Mutating a minibinder against a PAAR motif-containing protein

The target is a PAAR motif-containing protein, from a family known for forming the sharp tip of the bacterial type VI secretion spike. Its site consists of a short strand and neighbouring loops, offering both backbone groups and hydrophobic side chains to an 80-residue minibinder. All structures and binding outcomes here are computed, and none has been measured in an experiment.

Target sequence: MAFAHRHGDVRNCGATTIVSGQGHVTVDGKLWAVEGDQNSHGGGALITSHAWLTINGRGVIVVGDHAAPDALCPIPPHCDPMAVGFSSLVDVA

Starting binder sequence: SPRVVKMIIDVPTDEPSVITIPLPNGSTVEIIIDPGEGDPYRIRANGDLNDDDLKDIVEVEELESDDDDTLKLRIIIRLP

This is the structural model for those sequences.
């Protein structure tokens, strides 16, 4: 199950995702995150596990996708943030 | 082996958007939201697919939306 991670959805580091990589496609009222989207701590650019499904050329983000360190690294878990919040209105299988 | 993608998404009709799905045979399927030029969206395949094959891969249904400037789409993609 690969559910959509969106703007404002929580990561395991306590941050929320700030979607900036696309401004159009929403899932249940929140922008669907794409590769490179950062978090509210700063940094934490998301790394897609689904590069084959893109919105305007950027791979979509699903729950469980990892990210680059955020600005509070080296304090764990900020060095390996992960998408936790999601909507089940999208399942990328 | 078949992989099924299911989406309920909202897209604005005033800005262009493209959702792209590459297929194993090197073809791609594009769902194009193209504001201001007739139909609000279209489905295109680049590569060696005919229209009947495309209809078996991608199913799009427009759902009711309360916002005139937004399309609510249910999309099902069946990948071989």
């Amino acid at each position: 199950m690969a559910f959509a991670h969106r703007h404002g959805d929580v990561r395991n580091c306590g941050a929320t995702t700030i979607v900036s990589g696309q401004g159009h496609v929403t899932v249940d009222g929140k922008l669907w995150a794409v590769e490179g989207d950062q978090n509210s701590h700063g940094g934490g650019a998301l790394i897609t596990s689904h590069a084959w499904l893109t919105i305007n050329g950027r791979g979509v983000i699903v729950v469980g996708d990892h990210a680059a360190p955020d600005a509070l690294c080296p304090i764990p878990p900020h060095c390996d943030p992960m998408a936790v919040g999601f909507s089940s209105l999208v399942d990328v299988a | 082996s078949p992989r099924v993608v299911k989406m309920i998404i909202d897209v604005p009709t005033d800005e262009p958007s493209v959702i792209t799905i590459p297929l194993p045979n090197g073809s791609t399927v594009e769902i194009i939201i193209d504001p201001g030029e007739g139909d609000p969206y279209r489905i295109r395949a680049n590569g060696d697919l005919n229209d009947d094959d495309l209809k078996d891969i991608v199913e799009v249904e427009e759902l009711e939306s309360d916002d005139d400037d937004t399309l609510k789409l249910r999309i099902i993609i069946r990948l071989p």

The binder's first strand runs past target residues Val92 to Leu89, then Thr26 to His24. Its second strand lies along the target stretch from Trp52 to Asn56, and the loop between the two strands meets the target's His24. Each mutant is made from the best design so far and compared with it. Mutations always refer to the binder.

The first mutant combines V5F, E15D and S17E, and the model expects binding to fall sharply. Before the change, the binder's Val5 rests against the target's Trp52 and Val92, while its Glu15 and Ser17 hydrogen bond to the target's His24. The mutant has no reliable bound structure. A bulkier ring or rearranged negative charges could be responsible, but the effects cannot be separated. The starting design is kept.

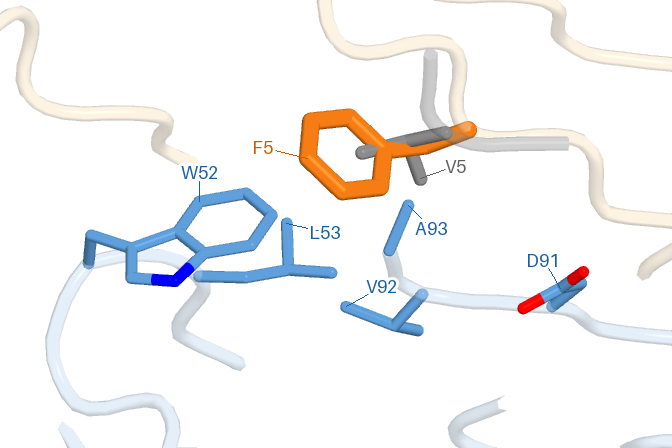
V5F near target Trp52, Val92 and Ala93, with the old side chain gray, the new one orange and target residues blue. Here and below, any dashes link polar atoms that lie close in one sampled model; a bond that most other predictions lack is treated as absent in the text.

As I read the prediction, M7F is a large loss for binding. Met7, in the binder's first strand, lies against the target's Trp32 and Val90, and with phenylalanine the model cannot place the binder with confidence. Both residues are hydrophobic, so shape is the likely issue: methionine can bend into a space that a rigid ring may not fit. Met7 stays.

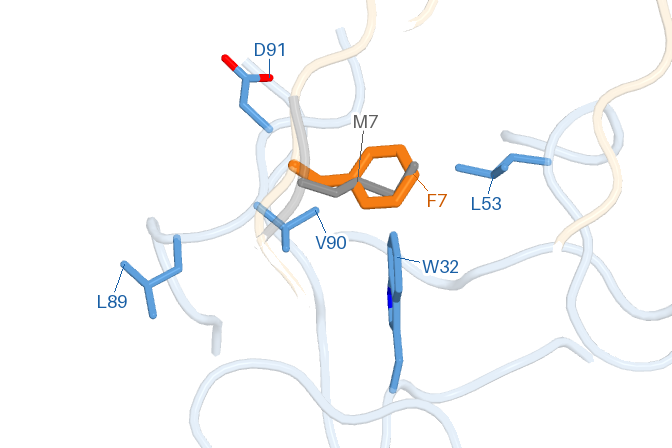
M7F beside target Trp32, Leu89 and Val90.

For R3K, predicted binding stays level. Arg3, near the start of the binder's first strand, leans on the target's Trp52, and lysine does the same. Each has a long, positively charged side chain that can lie against an aromatic ring, which may make them interchangeable here. The mutation is not adopted.

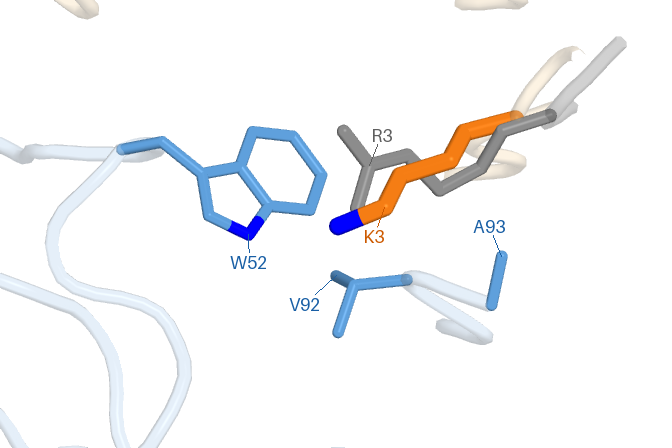
R3K with target Trp52, Val92 and Ala93.

With K6R, the model expects binding to hold. The binder's Lys6 pairs with the target's Asp91 through a hydrogen bond between their backbones, and arginine preserves it. A main-chain bond need not depend on the side chain, particularly when the charge is conserved. The starting design remains the best so far.

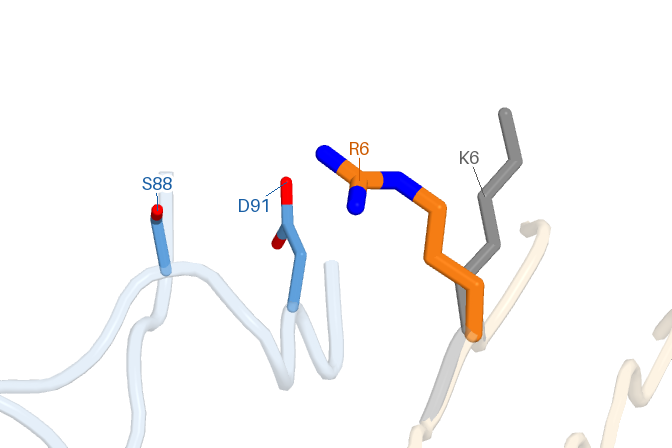
K6R next to target Ser88 and Asp91.

Together, P16N, V18N and L79V make little predicted difference to binding. In the binder's loop, Asn16 only grazes the target's His24, where Pro16 made a backbone hydrogen bond. Asn18 keeps the backbone bonding of Val18 to the target's Asn56. In the sixth strand, the shorter Val79 loses the contact Leu79 had with the target's Trp52, while the binder's Val4 gains a backbone bond to the target's Ala93. Losses and gain may offset each other, and none of the mutations is kept.

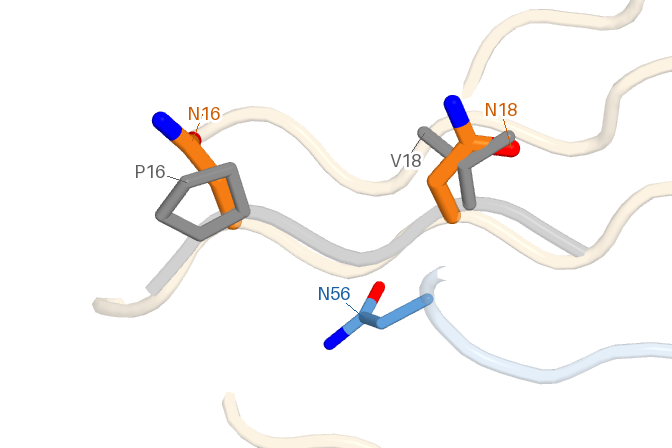
V18N and P16N, shown with target Asn56.

The computed effect of K6R, P16I and V18I together is essentially neutral. The binder's Arg6 keeps the backbone bond to the target's Asp91, and Ile16 keeps the one to the target's His24. Ile18, however, only brushes target residues Thr54 to Asn56, where Val18 was hydrogen bonded. The contacts do not explain why this loosening costs nothing apparent. The starting design stands.

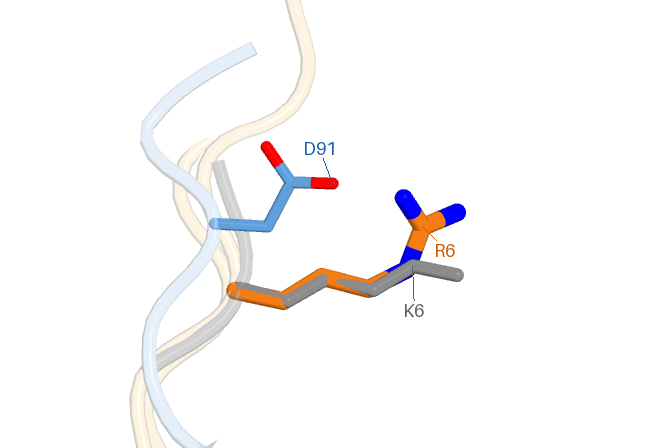
K6R beside target Asp91.

For P12Y, the model expects binding to drop steeply. Pro12 ends the binder's first strand and sits against the target's His24. With tyrosine, no dependable complex emerges. A large aromatic side chain may be too much for this turn in the chain, though the lack of a trustworthy structure leaves that an inference. The mutation is discarded.

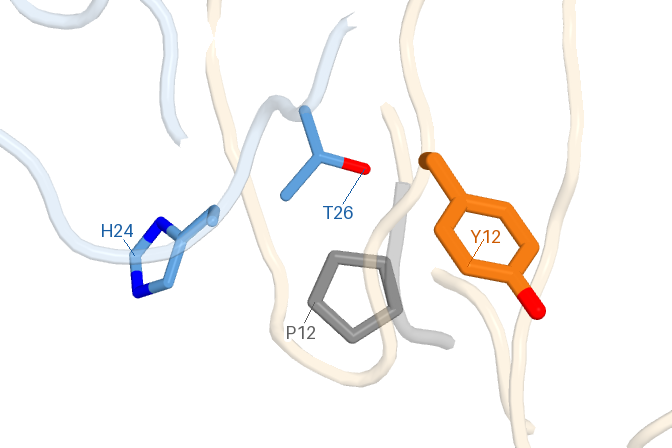
P12Y laid onto the earlier design's pose, with target His24 and Thr26.

I read S17A as neutral for predicted binding. Ser17 opens the binder's second strand and hydrogen bonds to the target's His24. Alanine lacks the hydroxyl and makes only glancing contact with the target's His24 and Asn56. The bond therefore seems dispensable, perhaps because water can satisfy the same groups. Ser17 is retained.

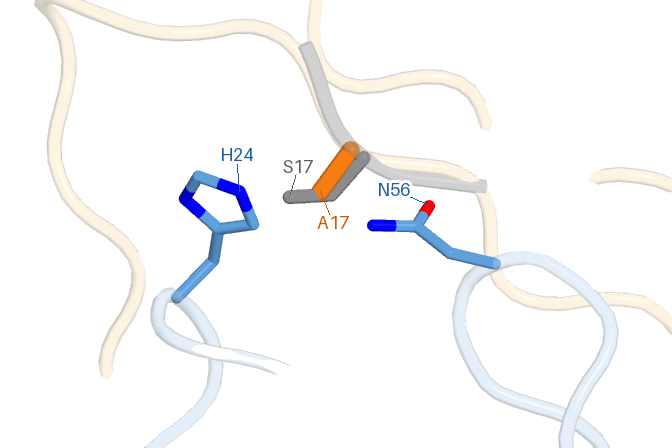
S17A with target His24 and Asn56.

R3H leaves predicted binding about where it was. The binder's Arg3 reaches the target's Trp52, whereas the shorter histidine gives up that contact and just skims the target's Ala93. Taken with the lysine mutant, this suggests that position 3 contributes little. The starting design is still the best so far.

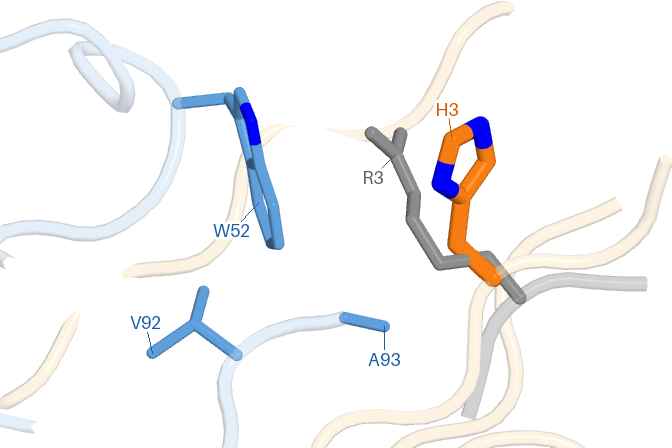
R3H near target Trp52, Val92 and Ala93.

With E15Y, the model expects no real change in binding. The binder's Glu15 both hydrogen bonds to and rests on the target's His24, and tyrosine keeps only the packing. Elsewhere, the binder's Ile9 gains contact with the target's Trp32, while its Ile21 loses the target's Leu53. This loop position apparently needs neither the charge nor the bond. The mutation is set aside.

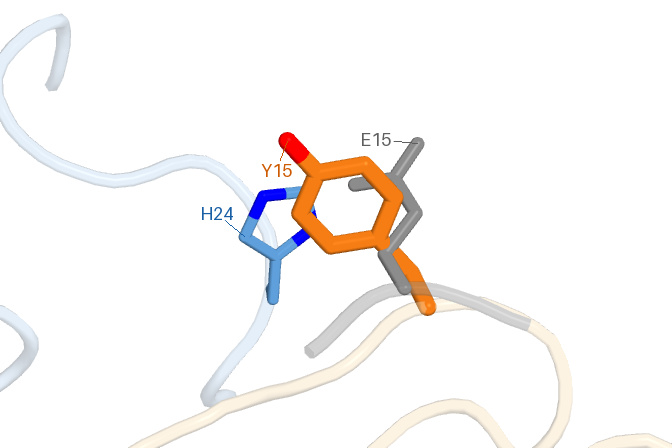
E15Y beside target His24.

By my reading of the model, D10Y is a loss for binding. Asp10, in the binder's first strand, pairs through its backbone with the target's Thr26, and the tyrosine mutant has no convincing bound arrangement. Tyrosine could offer the same backbone groups, so its bulk or the loss of charge may be disturbing the pairing indirectly. Asp10 stays.

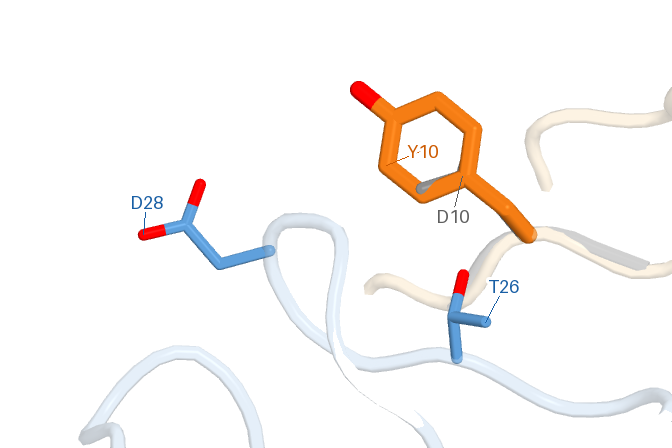
D10Y with target Thr26 and Asp28.

For D10N, predicted binding is steady. Asparagine is about the size of aspartate but uncharged, and it maintains the backbone bond to the target's Thr26. The negative charge thus seems unnecessary, making size the likelier problem with tyrosine. With no gain, the starting design is kept.

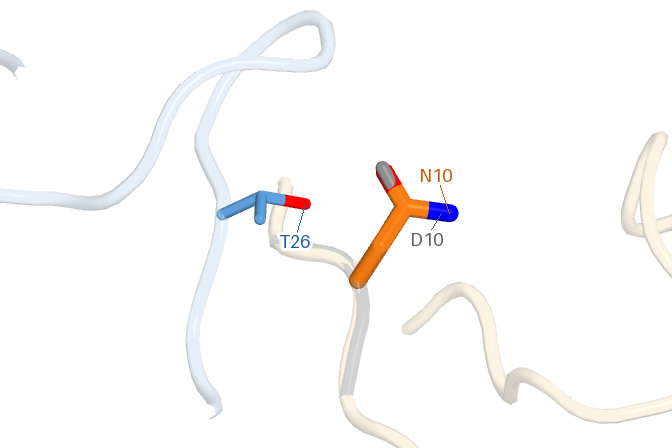
D10N beside target Thr26.

For K6R, P12A and V18I together, the model expects binding to rise. The binder's Arg6 and Ile18 preserve the backbone bonds to the target's Asp91 and Asn56. Ala12 lies against the target's His24 as proline did, and adds a backbone hydrogen bond to it. Proline has no amide hydrogen to donate, and alanine supplies one without the bulk of tyrosine. Since K6R and V18I brought no gain alongside P16I, P12A is a plausible source, but no mutant isolates it. All three mutations are carried forward in the new best design so far.

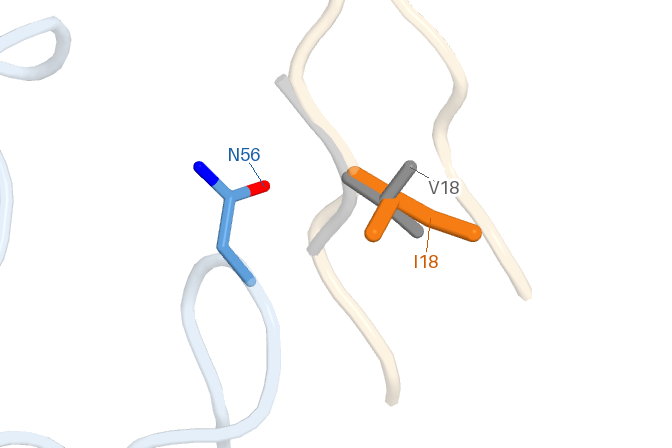
V18I with target Asn56.

On this new background, R3K looks to me neutral for predicted binding. The binder's Arg3 now rests on the target's Ala93 instead of Trp52, and lysine does likewise. The result again suggests a tolerant position at the edge of the interface. Arg3 stays.

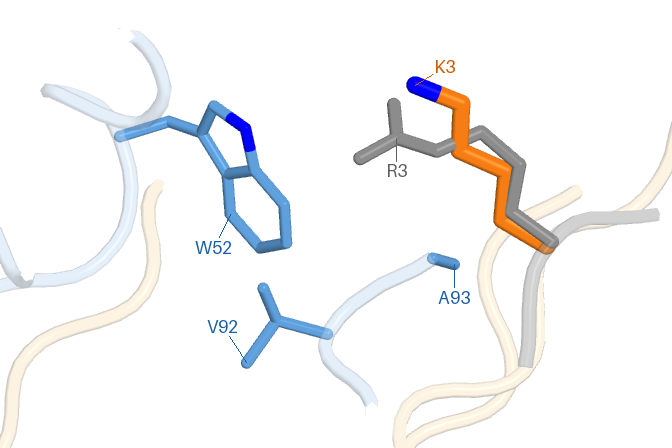
R3K on the updated design, with target Trp52, Val92 and Ala93.

P22R moves predicted binding strongly upward. Pro22, in the binder's second strand, lies on the target's Trp52. Arginine keeps that contact and adds a hydrogen bond between the two backbones. Removing proline probably frees an amide to extend the strand pairing, while the long side chain can still cover the indole ring. This single mutation accounts for the gain, although the roles of backbone and side chain are not separated. The mutant becomes the best design so far.

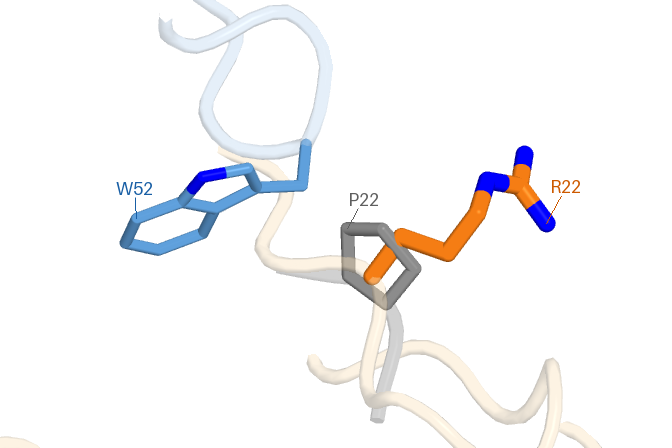
P22R beside target Trp52.

With V5F on its own, the model expects binding to fall. Phenylalanine touches the target's Trp52 and Val92 just as the binder's Val5 does, and the binder's Ile77 also comes into contact with that tryptophan. These contacts do not explain the decline, though the larger ring may crowd the region. V5F may thus have contributed to the predicted loss in the first mutant. Val5 is retained.

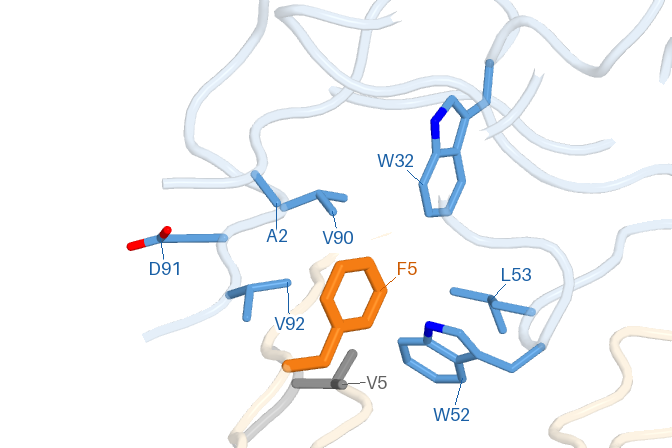
V5F among target Trp32, Trp52, Leu53, Val90 and Val92.

The best design overall carries K6R, P12A, V18I and P22R. Its predicted binding is far better than that of the starting design, and its interface is modelled with confidence. In this complex, the binder's Arg6 also forms a salt bridge with the target's Asp91.

Final binder sequence: SPRVVRMIIDVATDEPSIITIRLPNGSTVEIIIDPGEGDPYRIRANGDLNDDDLKDIVEVEELESDDDDTLKLRIIIRLP

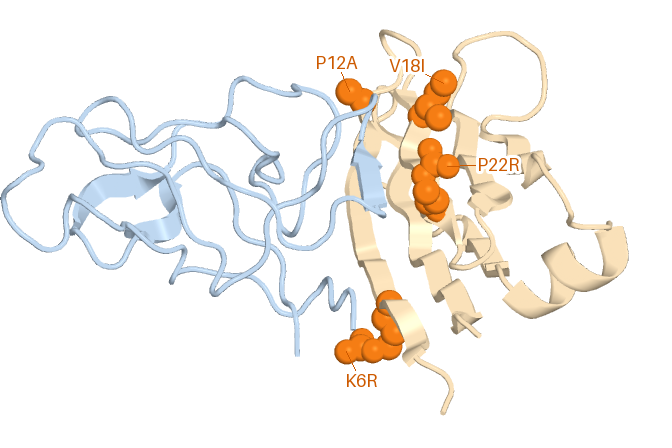
The whole final complex, with the target pale blue, the binder pale orange and the side chains that differ from the start as orange spheres.

The predictions favor a binder that pairs with this target backbone to backbone. Binder positions 6, 8, 10 and 12 bond to the target's Asp91, Leu89, Thr26 and His24, and positions 18, 20 and 22 to its Asn56, Thr54 and Trp52. The favored design has small alanine at 12 and long arginine at 22, where prolines could not donate a backbone hydrogen bond. Position 10 suits a compact polar residue, and position 6 accepts lysine or arginine.

Around these bonds, the predictions favor aliphatic side chains, with the binder's Val5 against the target's Trp52 and Val92 and its flexible Met7 against Trp32 and Val90. The binder's Ile9 and Val11 cover the target's Val25, and its Ile21 and Leu79 meet Trp52, although the evidence that these particular side chains are needed is limited. Binder positions 3 and 15 to 17 appear more forgiving, apart from the unresolved pair E15D and S17E. The clearest thing to avoid is a large aromatic residue at binder position 5, 7, 10 or 12, where every one tried lowers predicted binding.